Researcher: The target is a DUF1995 domain-containing protein from Cyanobacteriota.

Target sequence: MTSASAPLLPLPHDLAAAESLMRDSVVEALASRLGKRWGASLRFENLRLLPVAFRLAQSLIDAGQTVTMLWPDAGAAALARRDGPEMAENILDFRQWTTRSADGAQDSLLLAVMPQPADYDDFLKVCESHSGSIVMLNGRLEDAAVGIGSVARERRRGFVASWRQAFWLQPLEGGALMRCFPGDWHIYRSDPDGYRQVSIQESRPDPETIAATLAGDESDGLKQQLDTVDRFLDGLRN

Starting minibinder: DDDDDEFEELLYELVASFIRFLYTPEELEEFLEEAREAAAAAGDDFDEEDFEELLEQVRRLWDKVADEINQ

The predicted pose of the binder on its target:
């Protein structure tokens, strides 16, 4: 029996700490060679993502990657080039990449920023045309696979299922959810005296599991008493 | 024609991107003014009336797209 128990995995107390965890998790995931399609998500409603995306791209370059940043469409790419002029030569939209990949070598790490449900088909073509690794930052592909129809089922079983999550940080009502590859998924409950790590799971927990865990039926867990964590997570929930 | 459709698609994409990445309408107008200045430096400026019409189109599109994204 391998040990599944781990000490407290501390929630980050600010954005820089969250980005450091994300960077380290993505680098570890890429080095593992367990797969080529990795998600990374900071699931905050009040996070301006462009600076985060540019810092992640630079961190991957510093770690030795040749990085191409992909943005869903020409409008997103135009915004990205304006706000990240240092990266402008390495910014393409999904359709530009698909056209370029027909003509050339497939040696870049692709960093795809925030594919939306509407971008599903274009992003699928990007990924089918690329043999190297792809990191998807804050993608919403699963929202294009919701429902009971055959299209939704095919999406869930195929393209959506082909992704592994290197990093996940999500404020929840009454708690938080975090994964840092190669570690498991951690659920934290927000108690009056701080966040308490209350569950560790190999697979991403579904909403029913999260709700049951946060109701307090699961167990006593290791507590993190950091006022700055509360302020950080609460400030990004709005 | 195809050029008009491509421009309207780009405008929609730009507005949606500014909204999704948590920019403001004022920041989009600043972006458009910077783009106009860059075009003028390259010899391709909008006349003032056409640019004001573009800004009004963008403002209306912003409200529409924001409602769509928030639904």

Modeller: All structures and binding outcomes here are computed predictions, not laboratory measurements.

Researcher: The first design puts R20Y and F31Q into the binder. What happens?

Modeller: It is expected to be a much weaker binder than its parent, the starting sequence. In the parent, Arg20 on helix 1 rests against target Gln116, and Phe31 on helix 2 covers target Ala78 and Arg82. The mutant has no reliable placement, so its contacts are unknown. Neither mutation is kept.

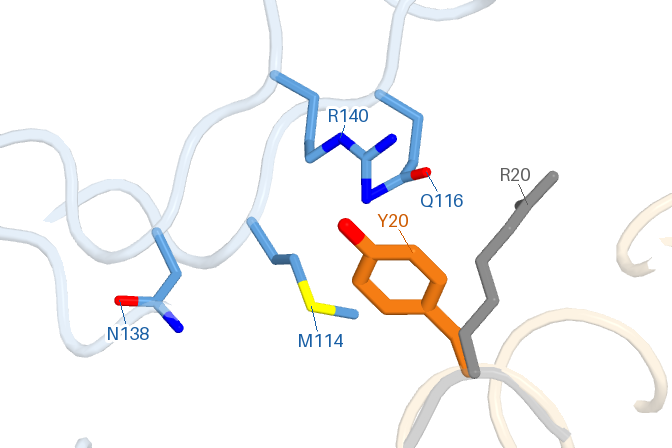
R20Y laid onto the parent's pose, with the old side chain gray, the new one orange, and target residues including Met114 and Gln116 blue. Only one of the repeated predictions is pictured each time, with dashes for its possible hydrogen bonds; a bond that most other predictions lack is treated as absent in the text.

Researcher: What about L22F with F31L?

Modeller: By the model, this design is far less likely to bind. Leu22, in the binder's loop, sits against target Asn46, Leu47 and Arg48. A ring may crowd that spot, while leucine at 31 offers less surface, but no dependable structure shows either effect.

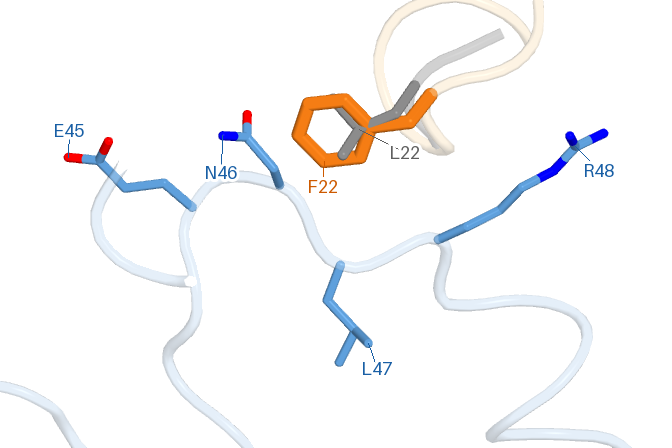
L22F beside target Asn46, Leu47 and Arg48.

Researcher: And R20D with E34T?

Modeller: A much weaker binder is expected. Asp20 loses the contact with target Gln116 and only grazes Met114. Thr34, on helix 2, gives up glutamate's salt bridge to target Arg82 and finds no lasting partner. The binder also shifts, plausibly because both supports are gone.

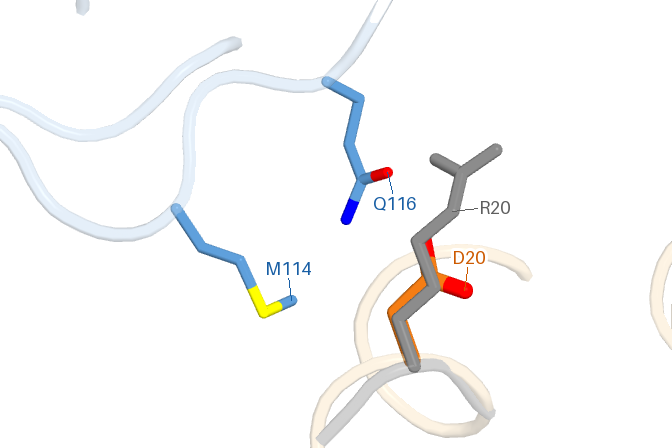
R20D near target Met114 and Gln116.

Researcher: How do E9P, F21M and F31V fare?

Modeller: They make binding far less likely, by the model. The parent's Glu9 forms a salt bridge with target Arg95, and its Phe21 nestles among target Leu49, Leu50, Trp71, Leu79, Val113 and Met114. The new arrangement is uncertain, but proline could disturb helix 1, and two aromatic rings leave the interface.

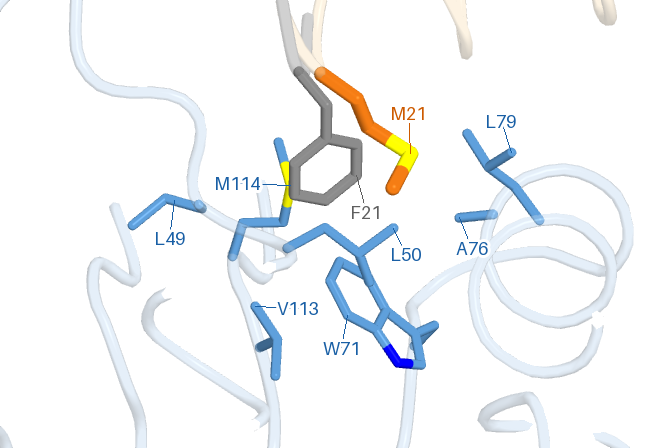
F21M among target residues including Leu49, Trp71 and Val113.

Researcher: What do E13N, L22F and E34G do?

Modeller: The design is expected to be a far weaker binder, with no trustworthy pose. The parent's Glu13, on helix 1, hydrogen-bonds to the backbone of target Ala74 and Gly75, which the shorter asparagine might not reach. Glycine cannot pair with target Arg82, and Phe22 again adds bulk to the binder's loop.

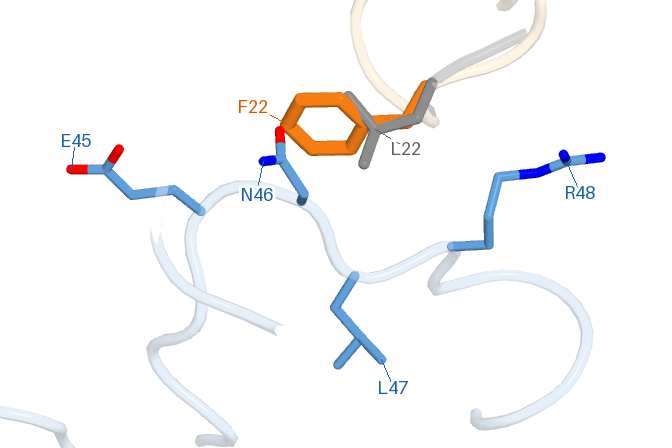
L22F with target residues Glu45 through Arg48.

Researcher: Suppose the mutations are F21V and E34D.

Modeller: The model makes this one much less likely to bind and leaves its position unresolved. Valine probably underfills the hydrophobic pocket that holds the binder's Phe21. Aspartate keeps the charge at 34, but may fall short of target Arg82.

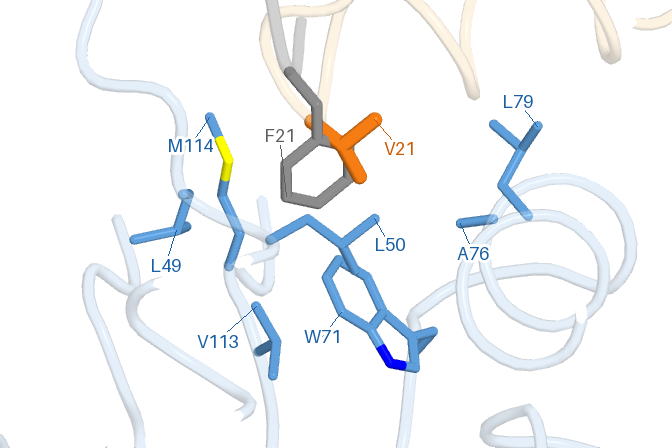
F21V facing target Leu50, Trp71, Leu79 and their neighbours.

Researcher: What comes of L10F, L14P and L22A?

Modeller: Expect a much weaker binder. On the parent's helix 1, Leu10 meets target Ala74 and Leu14 lies over Gly75. Proline could kink that helix, and alanine at 22 offers little to the target's loop, though no new contacts can be trusted. The starting sequence is still the parent.

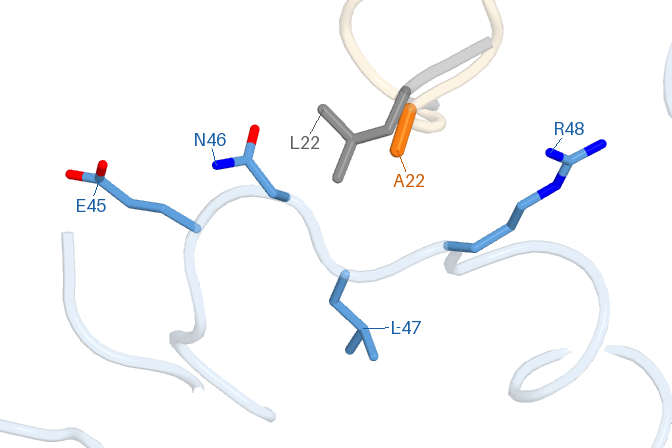
L22A next to target Asn46, Leu47 and Arg48.

Researcher: How about D2M and E13Q?

Modeller: This design is expected to be a stronger binder, and it becomes the parent. Glu13 holds a negative charge close to target Asp73, also negative. Gln13 still lies against Asp73 and hydrogen-bonds to the backbone of Ala74 and Gly75, but is neutral. Binder position 2 has no stable contact before or after, so relief of repulsion is the likely explanation, although the mutations are not tested separately.

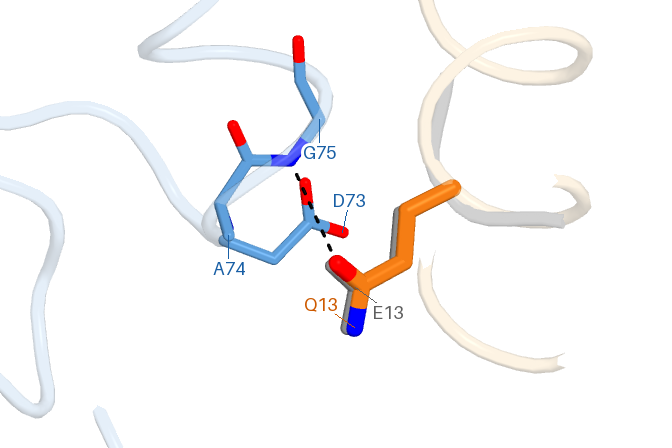
E13Q beside target Asp73, Ala74 and Gly75.

Researcher: On that parent, what do L10F, S17A and E27D give?

Modeller: A design more likely to bind, by the model, and all three carry forward. Phe10 extends leucine's contact with target Ala74 to Gly75 and Ala78. Ala17, on helix 1, stays against target Ala76 but lacks serine's hydrogen bond to its backbone. Asp27, on helix 2, loses the salt bridge to target Arg48 and just brushes Arg82. Better nonpolar packing may outweigh those polar losses, but no single mutation can take the credit.

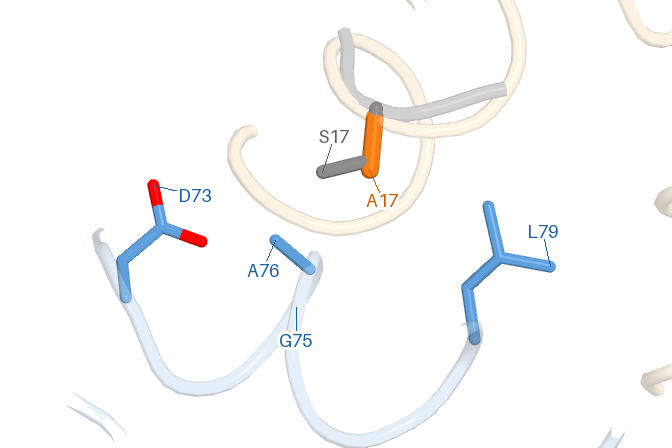
S17A near target Gly75, Ala76 and Leu79.

Researcher: What happens with L14F, Y23L and E34L?

Modeller: Against the new parent, it is expected to be a far weaker binder. Tyr23, in the binder's loop, touches target Leu50 and Leu79 and hydrogen-bonds to Asp83. Leucine can supply neither that bond nor Glu34's salt bridge to target Arg82. Without a credible pose, the part played by Phe14 is also unclear.

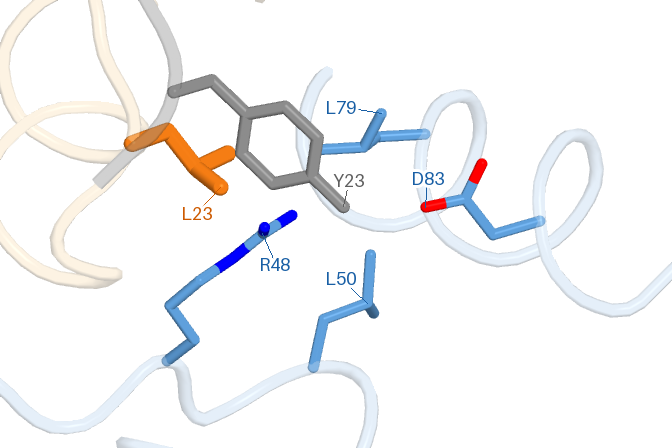
Y23L with target Leu50, Leu79 and Asp83.

Researcher: And Q13E together with L14F?

Modeller: Binding becomes much less likely, by the model. Glu13 keeps the backbone hydrogen bond to target Ala74 but restores the like charge beside Asp73. Phe14 reaches beyond target Gly75 to Ala78, while the binder's Phe31 loses its contact there. Repulsion and competition between the rings could both contribute.

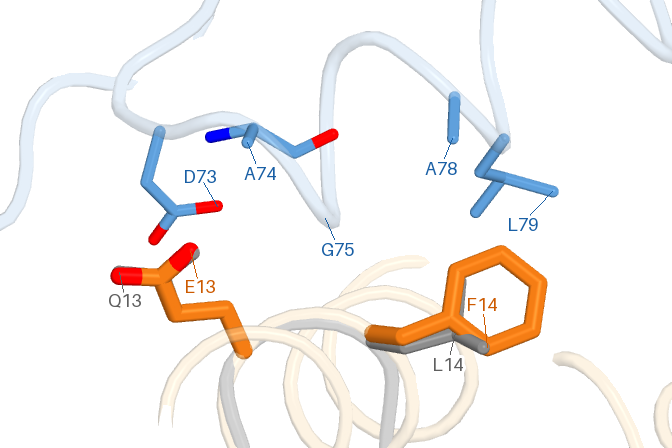
Q13E and L14F along target Asp73, Ala74, Gly75 and Ala78.

Researcher: What about F10Q, L14M and R20A?

Modeller: That is expected to be a much weaker binder, and its placement is unreliable. Glutamine replaces the ring covering target Ala74, Gly75 and Ala78, and methionine is more flexible than leucine. Alanine probably also forfeits what Arg20 does in this parent, leaning on target Met114 and hydrogen-bonding to Gln116.

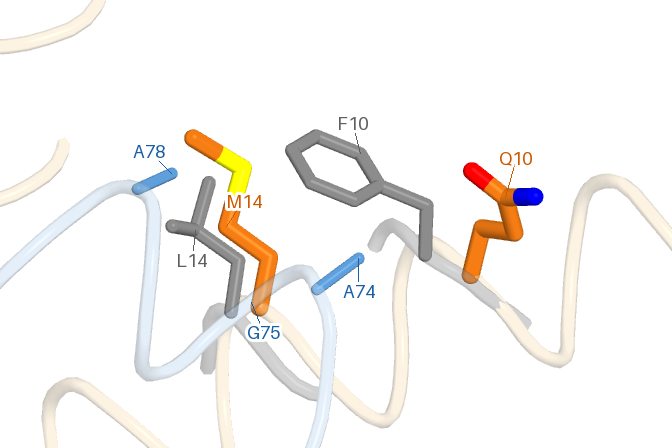
F10Q and L14M laid onto the parent's pose, near target Ala74, Gly75 and Ala78.

Researcher: How does a design with R20Q, F31H and E34D compare?

Modeller: It is far less likely to bind, by the model. Gln20 only skims target Met114 and Gln116, without arginine's hydrogen bond. His31 keeps target Arg82 but loses Ala78, and Asp34 makes no salt bridge. The right charge at 34 seems insufficient for that bridge without glutamate's reach.

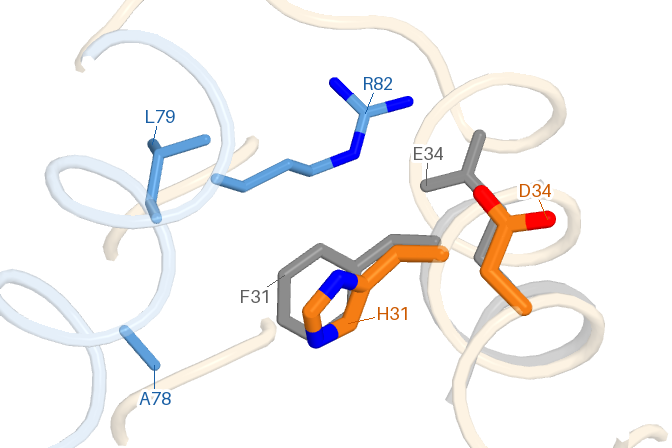
F31H and E34D beside target Ala78, Leu79 and Arg82.

Researcher: What follows from L14Q, R20V and D27Q?

Modeller: A far weaker binder is expected, with no clear pose. Gln14 puts a polar group where leucine covers target Gly75, and valine cannot make arginine's hydrogen bond to target Gln116. The parent's Asp27 hardly meets the target, so contacts say little about that mutation.

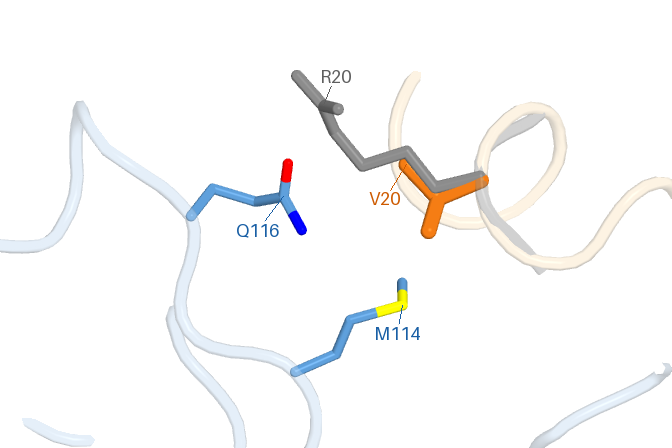
R20V laid onto the parent's pose, by target Met114 and Gln116.

Researcher: And F18I with E30Y?

Modeller: By the model, the design is much less likely to bind. The parent's Phe18, on helix 1, presses against target Leu79, while its Glu30, on helix 2, just reaches target Arg82. Branched isoleucine may fit poorly, and tyrosine removes a charge near the arginine, but the mutant's contacts are too uncertain to tell.

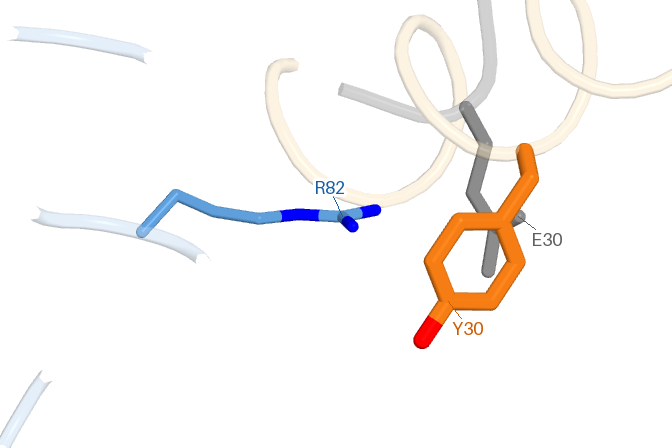
E30Y laid onto the parent's pose, near target Arg82.

Researcher: What is the effect of F18V and L22V?

Modeller: The result is expected to be a much weaker binder, again without a dependable structure. Both positions stay hydrophobic but shrink, suggesting that size and shape matter against target Leu79, the target loop from Asn46 to Arg48, or both.

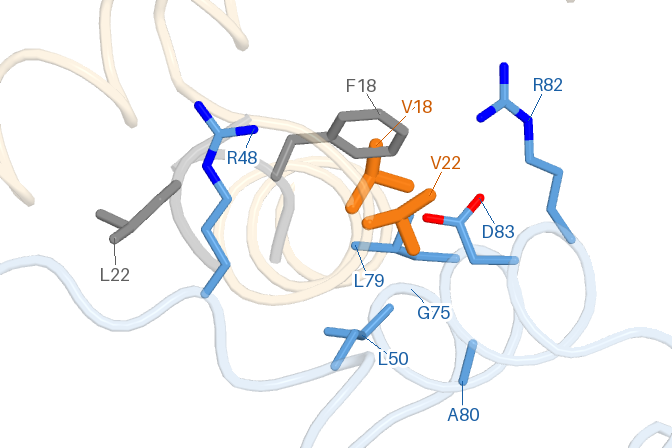
L22V and F18V laid onto the parent's pose, with target Arg48, Leu50 and Leu79.

Researcher: How do F10W and A17G fare?

Modeller: They leave it far less likely to bind, by the model. Though larger, Trp10 does not keep phenylalanine's hold on target Ala74, Gly75 and Ala78. Gly17 reduces alanine's contact with target Ala76 to a faint touch on Gly75, Ala76 and Leu79, and may loosen helix 1. Elsewhere, binder Arg20 and Tyr23 lose their packing against target Met114 and Asp83, respectively.

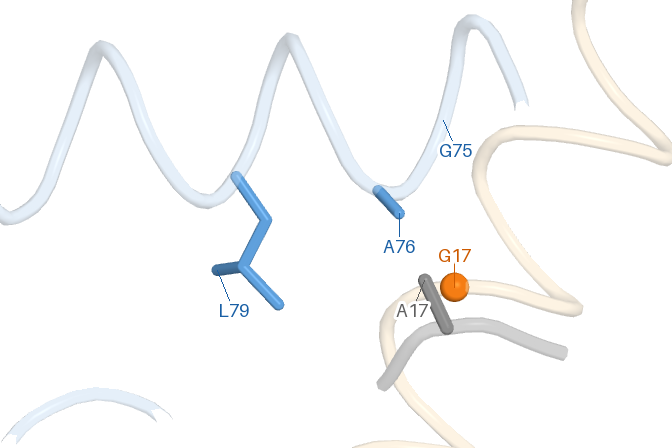
A17G opposite target Gly75, Ala76 and Leu79.

Researcher: Which design is best overall?

Modeller: The one carrying D2M, L10F, E13Q, S17A and E27D. It is expected to be a stronger binder than the start, and its interface is predicted with confidence.

Its sequence: DMDDDEFEEFLYQLVAAFIRFLYTPEDLEEFLEEAREAAAAAGDDFDEEDFEELLEQVRRLWDKVADEINQ

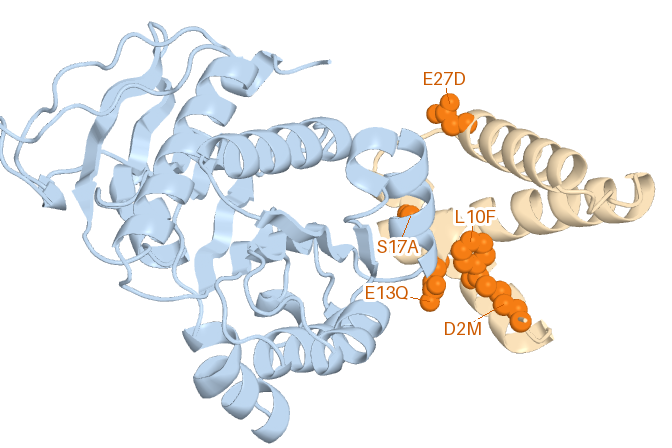
The final complex, with the target pale blue, the binder pale orange and side chains that differ from the start as orange spheres.

Researcher: So what does this target want from a binder?

Modeller: The predictions favor a well-fitted hydrophobic face on helix 1. The binder's Phe21 fills the pocket around target Trp71, and its Phe18 meets target Leu79. Its Phe10, Leu14 and Ala17 cover the small target residues Ala74, Gly75, Ala76 and Ala78. Beside target Asp73, neutral Gln13 appears to suit better than an acid.

Around that face, they favor Leu22 against the target's loop, Tyr23 hydrogen-bonding to target Asp83, and Phe31 over target Ala78 and Arg82. Long charged side chains complete the interface, with Arg20 reaching target Gln116 and Glu34 pairing with target Arg82.

They disfavor shrinking the aromatic anchors, shortening Arg20 or Glu34, putting proline or glycine in the helices, and adding bulk as Trp10, Phe14 or Phe22. Every design changes several residues at once, so these preferences for individual positions remain inferences.